User: The target is thioredoxin-dependent peroxiredoxin from Actinomycetes: MPLLNPGDRFPSLTVPSLGGGSLALPDPLQGHFGIILYYRGHWCPYCNAQLRAFQRAQETLNGLDAKVVALTVEDEATTRALADKHGLTFPLGHSVDADEIAAATGAFVNQDPKYLQSTGFVLDGDGKVVVSVYSSGAIGRLVPEDVTGMIRYIREHAAG

The starting antibody Fv, numbered sequentially along each chain: VH: QVQLKESGPGLVAPSQSLSITCTVSGFSLTSYSVHWVRQPPGKGLEWLGVILTEGLTLYNSALMSRLSINRDNSKSQVFLKLNSLQTDDTAIYYCARSLIYDSRYLEYWGQGTLVTVSA VL: DIQMTQSPASLSASVGETVTITCRASENIYNDLAWYQHKQGKSPQLLVYNDNKLAEGVPSRFSGSGSGTQFSLKINSLQPEDFGSYYCQHEDAYSATFGGGTKLEIK

A model of the two together, with the target as the first chain:
Amino acid sequence: MPLLNPGDRFPSLTVPSLGGGSLALPDPLQGHFGIILYYRGHWCPYCNAQLRAFQRAQETLNGLDAKVVALTVEDEATTRALADKHGLTFPLGHSVDADEIAAATGAFVNQDPKYLQSTGFVLDGDGKVVVSVYSSGAIGRLVPEDVTGMIRYIREHAAG
Amino acid sequence: QVQLKESGPGLVAPSQSLSITCTVSGFSLTSYSVHWVRQPPGKGLEWLGVILTEGLTLYNSALMSRLSINRDNSKSQVFLKLNSLQTDDTAIYYCARSLIYDSRYLEYWGQGTLVTVSA
Amino acid sequence: DIQMTQSPASLSASVGETVTITCRASENIYNDLAWYQHKQGKSPQLLVYNDNKLAEGVPSRFSGSGSGTQFSLKINSLQPEDFGSYYCQHEDAYSATFGGGTKLEIK
Repeated sequence: MPLLNPGDRFPSLTVPSLGGGSLALPDPLQGHFGIILYYRGHWCPYCNAQLRAFQRAQETLNGLDAKVVALTVEDEATTRALADKHGLTFPLGHSVDADEIAAATGAFVNQDPKYLQSTGFVLDGDGKVVVSVYSSGAIGRLVPEDVTGMIRYIREHAAG
Repeated sequence: QVQLKESGPGLVAPSQSLSITCTVSGFSLTSYSVHWVRQPPGKGLEWLGVILTEGLTLYNSALMSRLSINRDNSKSQVFLKLNSLQTDDTAIYYCARSLIYDSRYLEYWGQGTLVTVSA
Repeated sequence: DIQMTQSPASLSASVGETVTITCRASENIYNDLAWYQHKQGKSPQLLVYNDNKLAEGVPSRFSGSGSGTQFSLKINSLQPEDFGSYYCQHEDAYSATFGGGTKLEIK
């Protein structure tokens, strides 16, 4: 199975960025804890709730030196509307190729219609996976409380 | 070409159970969620619940102790069951397809079936 | 659960008039609101979703607006086929809720 497990390096993925240009993952996350979220689409209430929750957690995550990015198959206009709806300030990748992303990272793909199932990764500062979450459906995804709790635990142990 | 049609018992006694079948065509139950909505006489619309594309069910919290939704994807059918009927469960019952995948907006509706709960 | 308060409960108007129906949510629901028309003896019909997006086949005399907790459906230049009941509905991750409805009658 081509899943990413803890200790694996996150592969290099370049996707179009909301607002122009591209996101060359994991580069903008290097040196920080990184959170990478794949979401199903603007139509999914669970995805809306997750993105809102990570936006509300931004101050806490910034205090933990952790950065979020999210990716979707949806086009730029649809992704812009979703970002504006929730006041999202973290980078969003749009128009991603679901099959390419799945081949690189093991994410589940819904084939008809084509979209990524919810998938989440927490990366350390070197781009290694700390935790990965793979959903096969609407429910079961990375949440901010698990991420912030885990990062605090890791930092406390590193501090001694 | 999307169609939904409810088939129910018409008249049911109190304390019994209601079973309604929604037969769909023109879409796959694994691609669009199906919801149940009812309207009691002289009252507004009440959302009852949904079966999502992967088969997870969600219910109106006020009814969830009495309500179940199931499906048979191969027969293109969704089933509503409501137990311990009371006279205020009298309503027109609708099934409806989501606008897009697992959204809660309801684009296509069945014609509705009247269920009367009376002794 | 989020409560949806719809007003007015009933409204009388003439063909050609413009009317506005409102819906208030008990907490912020962003733009997660739809409007439906329900005529006697027929199934409900989706008019507007995501606050202000017209559903396929809905005439442009219908429009939705608002955000957060306050939303409106406006019907310009009423036609005979517009009389009936109107419902707002919010979408949430675990539930959906309809407003109490507005009955629009011919004056």

Reply: The structures are computed rather than measured, so read every effect on binding as a prediction.

User: What happens with histidine in place of heavy-chain Ser31 and valine in place of heavy-chain Leu52?

Reply: Predicted affinity is far lower, and the mutant cannot be placed reliably. Leu52 rests against target Tyr46, which shorter valine may fail to reach, though histidine could also be responsible.

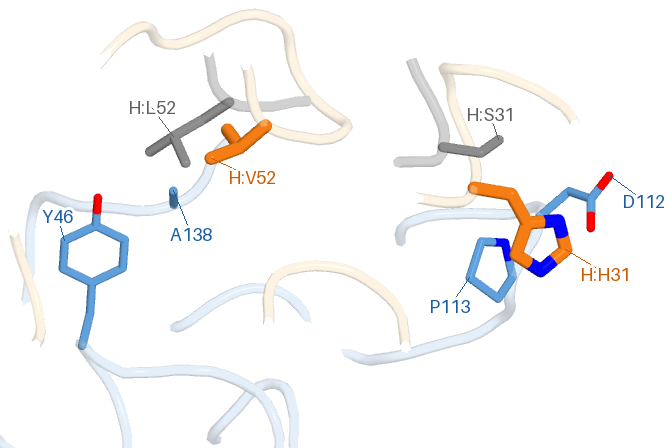
Heavy-chain His31 and Val52 near target Tyr46, Asp112 and Pro113, with old side chains gray, new ones orange and target residues blue. Each close-up shows one of several predicted models, with close polar atoms joined by dashes; the description keeps to bonds found in a majority of the models.

User: And light-chain arginine in place of Tyr30, with phenylalanine in place of Glu91?

Reply: This comes out far behind in the prediction, with no dependable pose. Tyr30 lies against target Arg52, where arginine might be repelled, while phenylalanine might crowd Glu91's partner, target Pro45.

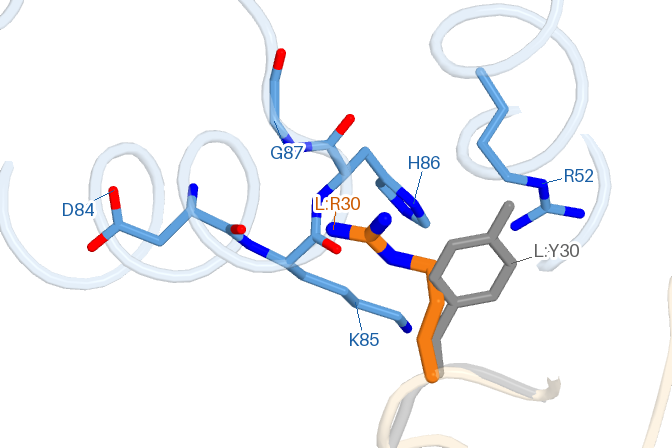
Light-chain Arg30, overlaid on the parent pose, near target Arg52 and Lys85.

User: What about light-chain glutamine in place of Tyr30, glutamate in place of Asn31 and leucine in place of Glu91?

Reply: The modelled interface deteriorates. Position 30 now only grazes target Arg52, position 31 loses its hydrogen bond and packing with target Lys85, and position 91 leaves target Pro45. Light-chain Tyr94 also loses target Tyr46.

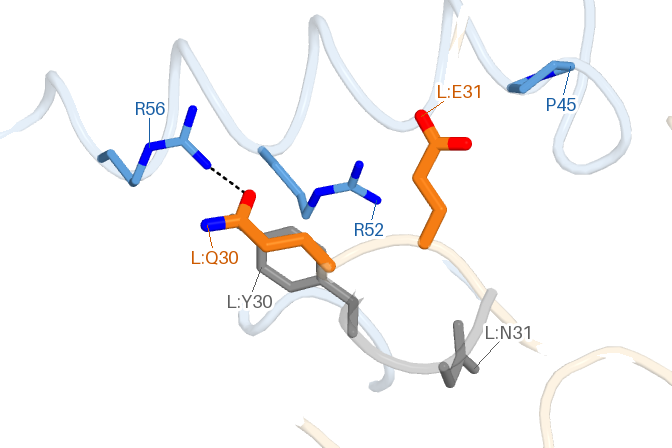
Light-chain Gln30 and Glu31 near target Arg52 and Arg56, with the parent overlaid on the new pose.

User: Valine in place of heavy-chain Glu54, and glutamate in place of light-chain Tyr30?

Reply: Predicted affinity decreases sharply, and the binding geometry is uncertain. Valine cannot reproduce Glu54's hydrogen bond to the backbone of target Ala138, and glutamate lacks Tyr30's broad ring. Either loss could matter.

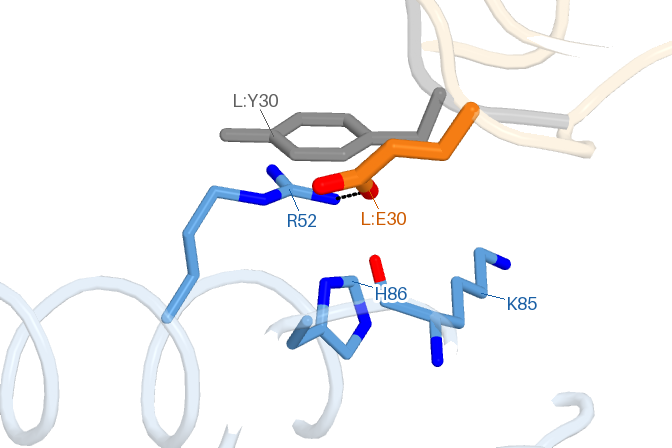
Light-chain Glu30 with target Arg52, Lys85 and His86.

User: How does heavy-chain arginine in place of Ser31 fare, with phenylalanine in place of Tyr101?

Reply: The pair is predicted to be harmful. Yet Arg31 forms a salt bridge with target Asp112, which serine only brushes, and phenylalanine keeps tyrosine's packing against target Trp43 and Pro113. These contacts do not explain the result.

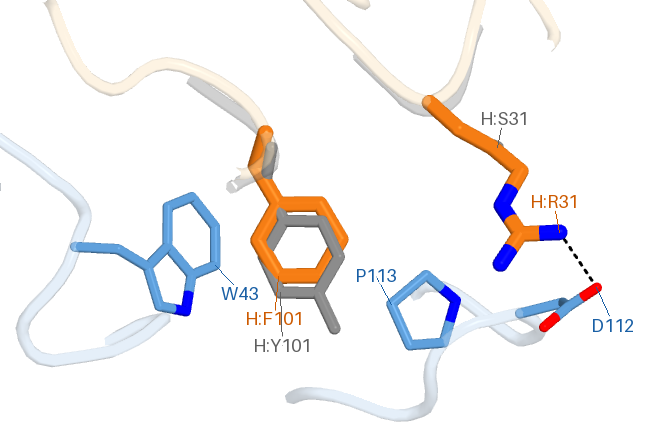
Heavy-chain Phe101 and Arg31 with target Trp43, Asp112 and Pro113.

User: Glutamate in place of heavy-chain Leu52, and proline in place of light-chain Ala93?

Reply: The modelled interface improves, and this becomes the parent sequence. Glu52 keeps leucine's packing against target Tyr46 and adds a hydrogen bond to it. Pro93 retains alanine's packing and backbone hydrogen bond there, while also reaching target Pro45. Heavy-chain Glu54 gains a salt bridge to target Arg40 and hydrogen bonds to target Tyr115 and Gln117. Together these gains plausibly outweigh light-chain Asn31 losing target Lys85.

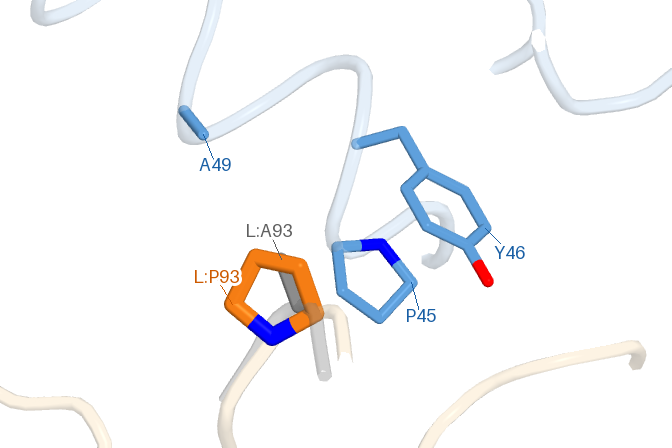
Light-chain Pro93 with target Pro45, Tyr46 and Ala49.

User: What about asparagine in place of heavy-chain Asp102, and glycine in place of light-chain Asp32?

Reply: Predicted affinity is lower. Asparagine stays against target Trp43 but loses the salt bridge to target Arg40, while glycine gives up those to target Arg52 and Lys85. Leaving these positive charges with fewer partners is the likely cost.

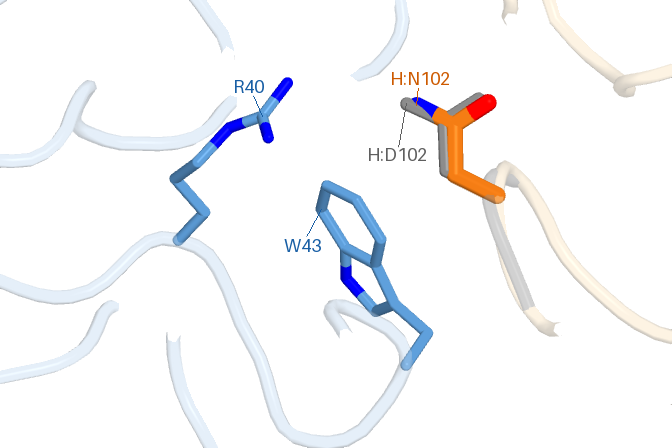
Heavy-chain Asn102 with target Arg40 and Trp43.

User: And glutamate in place of both heavy-chain Ser31 and light-chain Asp32?

Reply: That mutant comes out far behind in the prediction, without a trustworthy pose. Ser31 skims target Pro113, so an acid there might repel neighbouring Asp112. Glu32 keeps its charge but may be too long for aspartate's salt bridges.

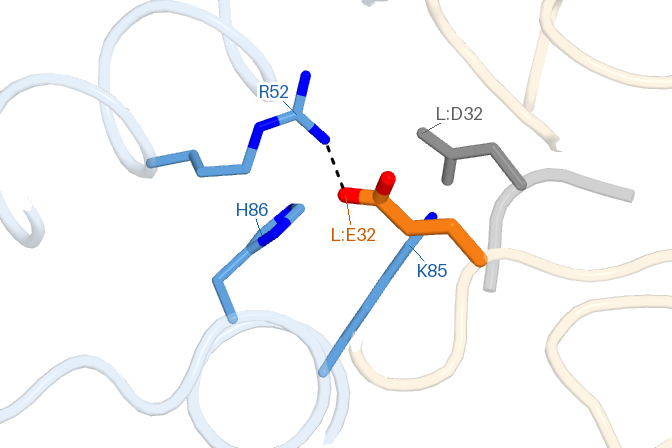
Light-chain Glu32 with target Arg52, Lys85 and His86.

User: Heavy-chain histidine in place of Ser31, leucine in place of Ile100 and serine in place of Arg104?

Reply: Together they are predicted to be very harmful, leaving the new contacts unresolved. Ile100 sits against target Trp43, while Arg104 touches target Pro45 and hydrogen-bonds to target Tyr46. Serine probably cannot span that distance, but no edit is isolated.

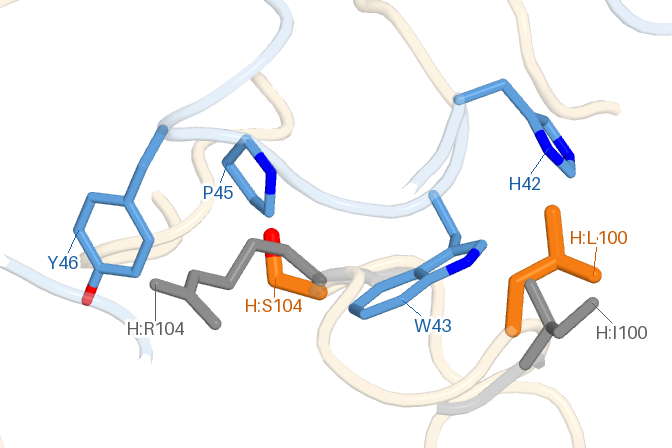
Heavy-chain Ser104 and Leu100, overlaid on the parent pose, near target Trp43, Pro45 and Tyr46.

User: What does aspartate in place of both light-chain Asn52 and Lys53 do?

Reply: Predicted affinity increases, and both edits enter the parent sequence. Neither old residue steadily touches the target, whereas both aspartates form salt bridges with target Lys85, which light-chain Asp32 releases. A more acidic loop seems to suit this lysine.

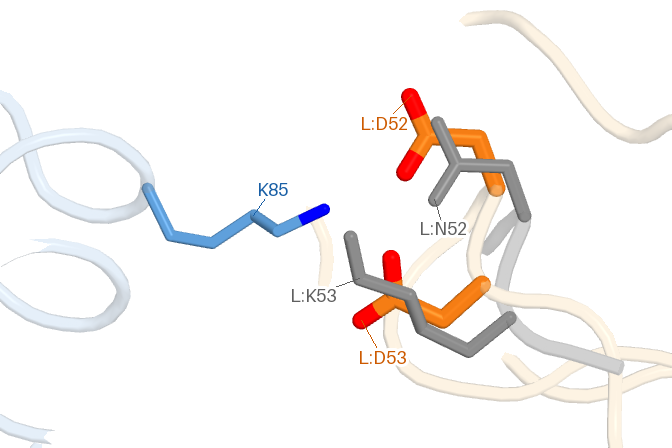
Light-chain Asp52 and Asp53 with target Lys85.

User: Threonine in place of heavy-chain Leu56, and glutamine in place of light-chain Asn50?

Reply: Predicted affinity is about the same, so the parent sequence stays. Gln50 keeps the backbone hydrogen bond to target Lys85. Position 56 and light-chain Tyr94 both lose target Ile139, suggesting that this packing matters little.

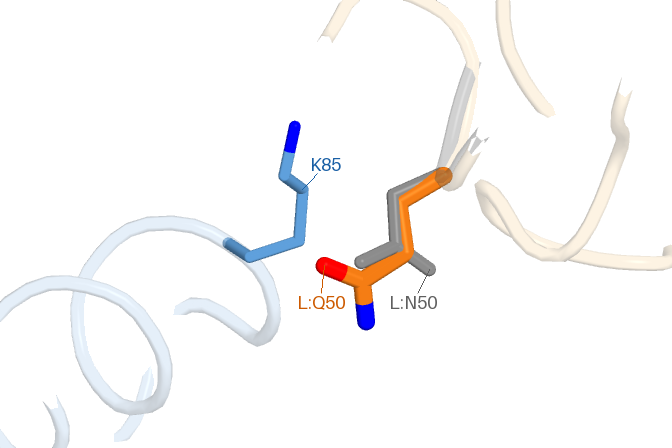
Light-chain Gln50 with target Lys85.

User: How about heavy-chain tyrosine in place of Thr30 and aspartate in place of Leu58?

Reply: The modelled interface deteriorates greatly. Thr30's faint contacts with target Asp112 and Pro113 vanish, as does Leu58's with target Tyr46. The larger cost may be indirect, since heavy-chain Arg104 and light-chain Glu91 both lose target Pro45.

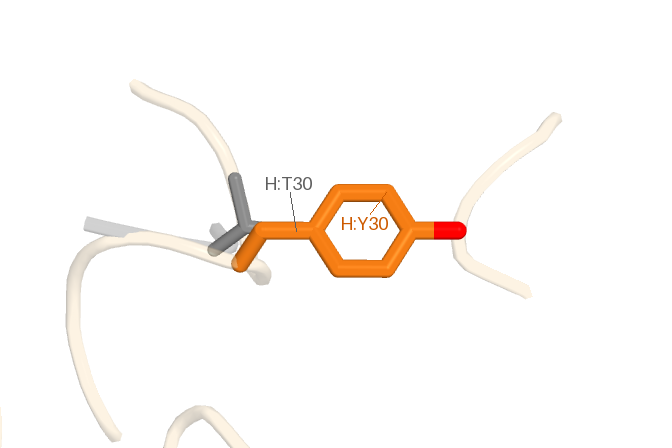
Tyrosine in place of heavy-chain Thr30, with no target residue near enough to draw.

User: Serine in place of heavy-chain Thr53, leucine in place of heavy-chain Glu107 and tyrosine in place of light-chain Asn31?

Reply: This comes out ahead in the prediction and becomes the parent sequence. Local contacts hardly change: Ser53 still grazes target Tyr115, position 107 still has no steady partner, and Tyr31 lies against target Lys85, as asparagine does by this stage. The gain may arise elsewhere, as heavy-chain Ser31 now hydrogen-bonds to the backbone of target Asp112 and heavy-chain Ser103 meets target Trp43.

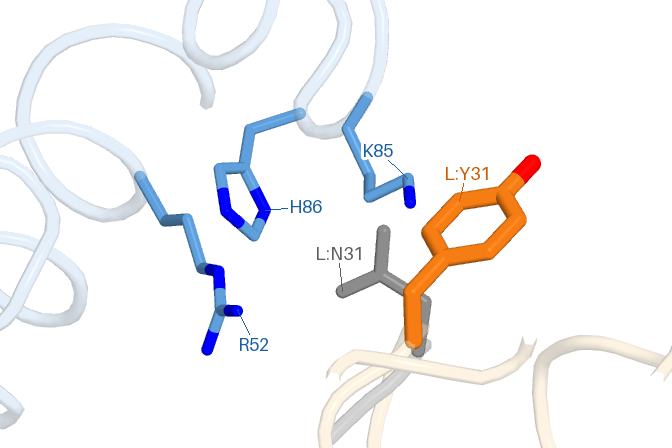
Light-chain Tyr31 with target Arg52, Lys85 and His86.

User: And glycine in place of heavy-chain Ser31, alanine in place of heavy-chain Ser103 and serine in place of light-chain Asp92?

Reply: Predicted affinity decreases. Glycine, lacking a hydroxyl, loses the bond to target Asp112. Ala103 trades packing against target Trp43 for a hydrogen bond between backbones, and heavy-chain Ile100 loses that tryptophan. Position 92 only skims target Pro45 either way.

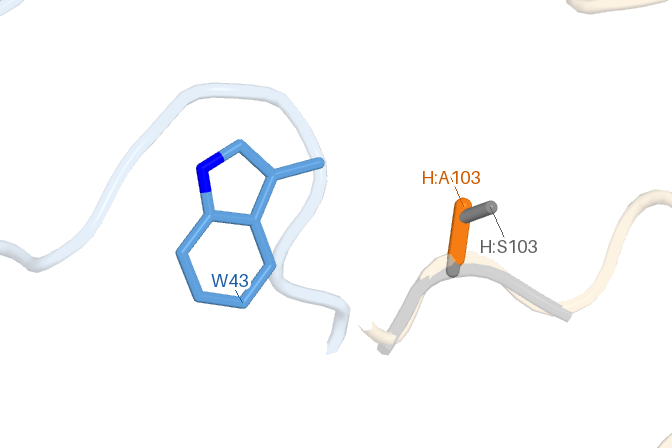
Heavy-chain Ala103 with target Trp43.

User: Which design is best overall?

Reply: The one carrying heavy-chain Glu52, Ser53 and Leu107 with light-chain Tyr31, Asp52, Asp53 and Pro93: VH: QVQLKESGPGLVAPSQSLSITCTVSGFSLTSYSVHWVRQPPGKGLEWLGVIESEGLTLYNSALMSRLSINRDNSKSQVFLKLNSLQTDDTAIYYCARSLIYDSRYLLYWGQGTLVTVSA VL: DIQMTQSPASLSASVGETVTITCRASENIYYDLAWYQHKQGKSPQLLVYNDDDLAEGVPSRFSGSGSGTQFSLKINSLQPEDFGSYYCQHEDPYSATFGGGTKLEIK

Its predicted affinity is far higher than the starting design's, and its interface is modelled with confidence.

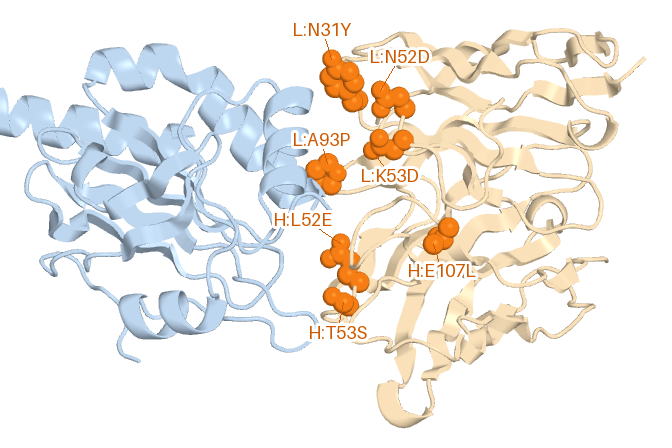
The final complex, with the target pale blue, the binder pale orange and changed side chains as orange spheres.

User: What does this target want from a binder?

Reply: The predictions favor acids facing its basic residues: heavy-chain Glu54 and Asp102 at target Arg40, light-chain Asp32 at target Arg52, and light-chain Asp52 at target Lys85. They also favor hydrophobic packing against target Trp43 from heavy-chain Ile100 and Tyr101, and packing plus hydrogen bonds around target Pro45 and Tyr46 from heavy-chain Glu52 and Arg104 and light-chain Pro93.

They disfavor neutralizing those aspartates at target Arg40 and Arg52, or loosening contact with target Pro45. Every mutant replacing the small, polar heavy-chain Ser31 or the aromatic light-chain Tyr30 also comes out behind in the prediction, although the edits always come in groups, so each position's role remains an inference.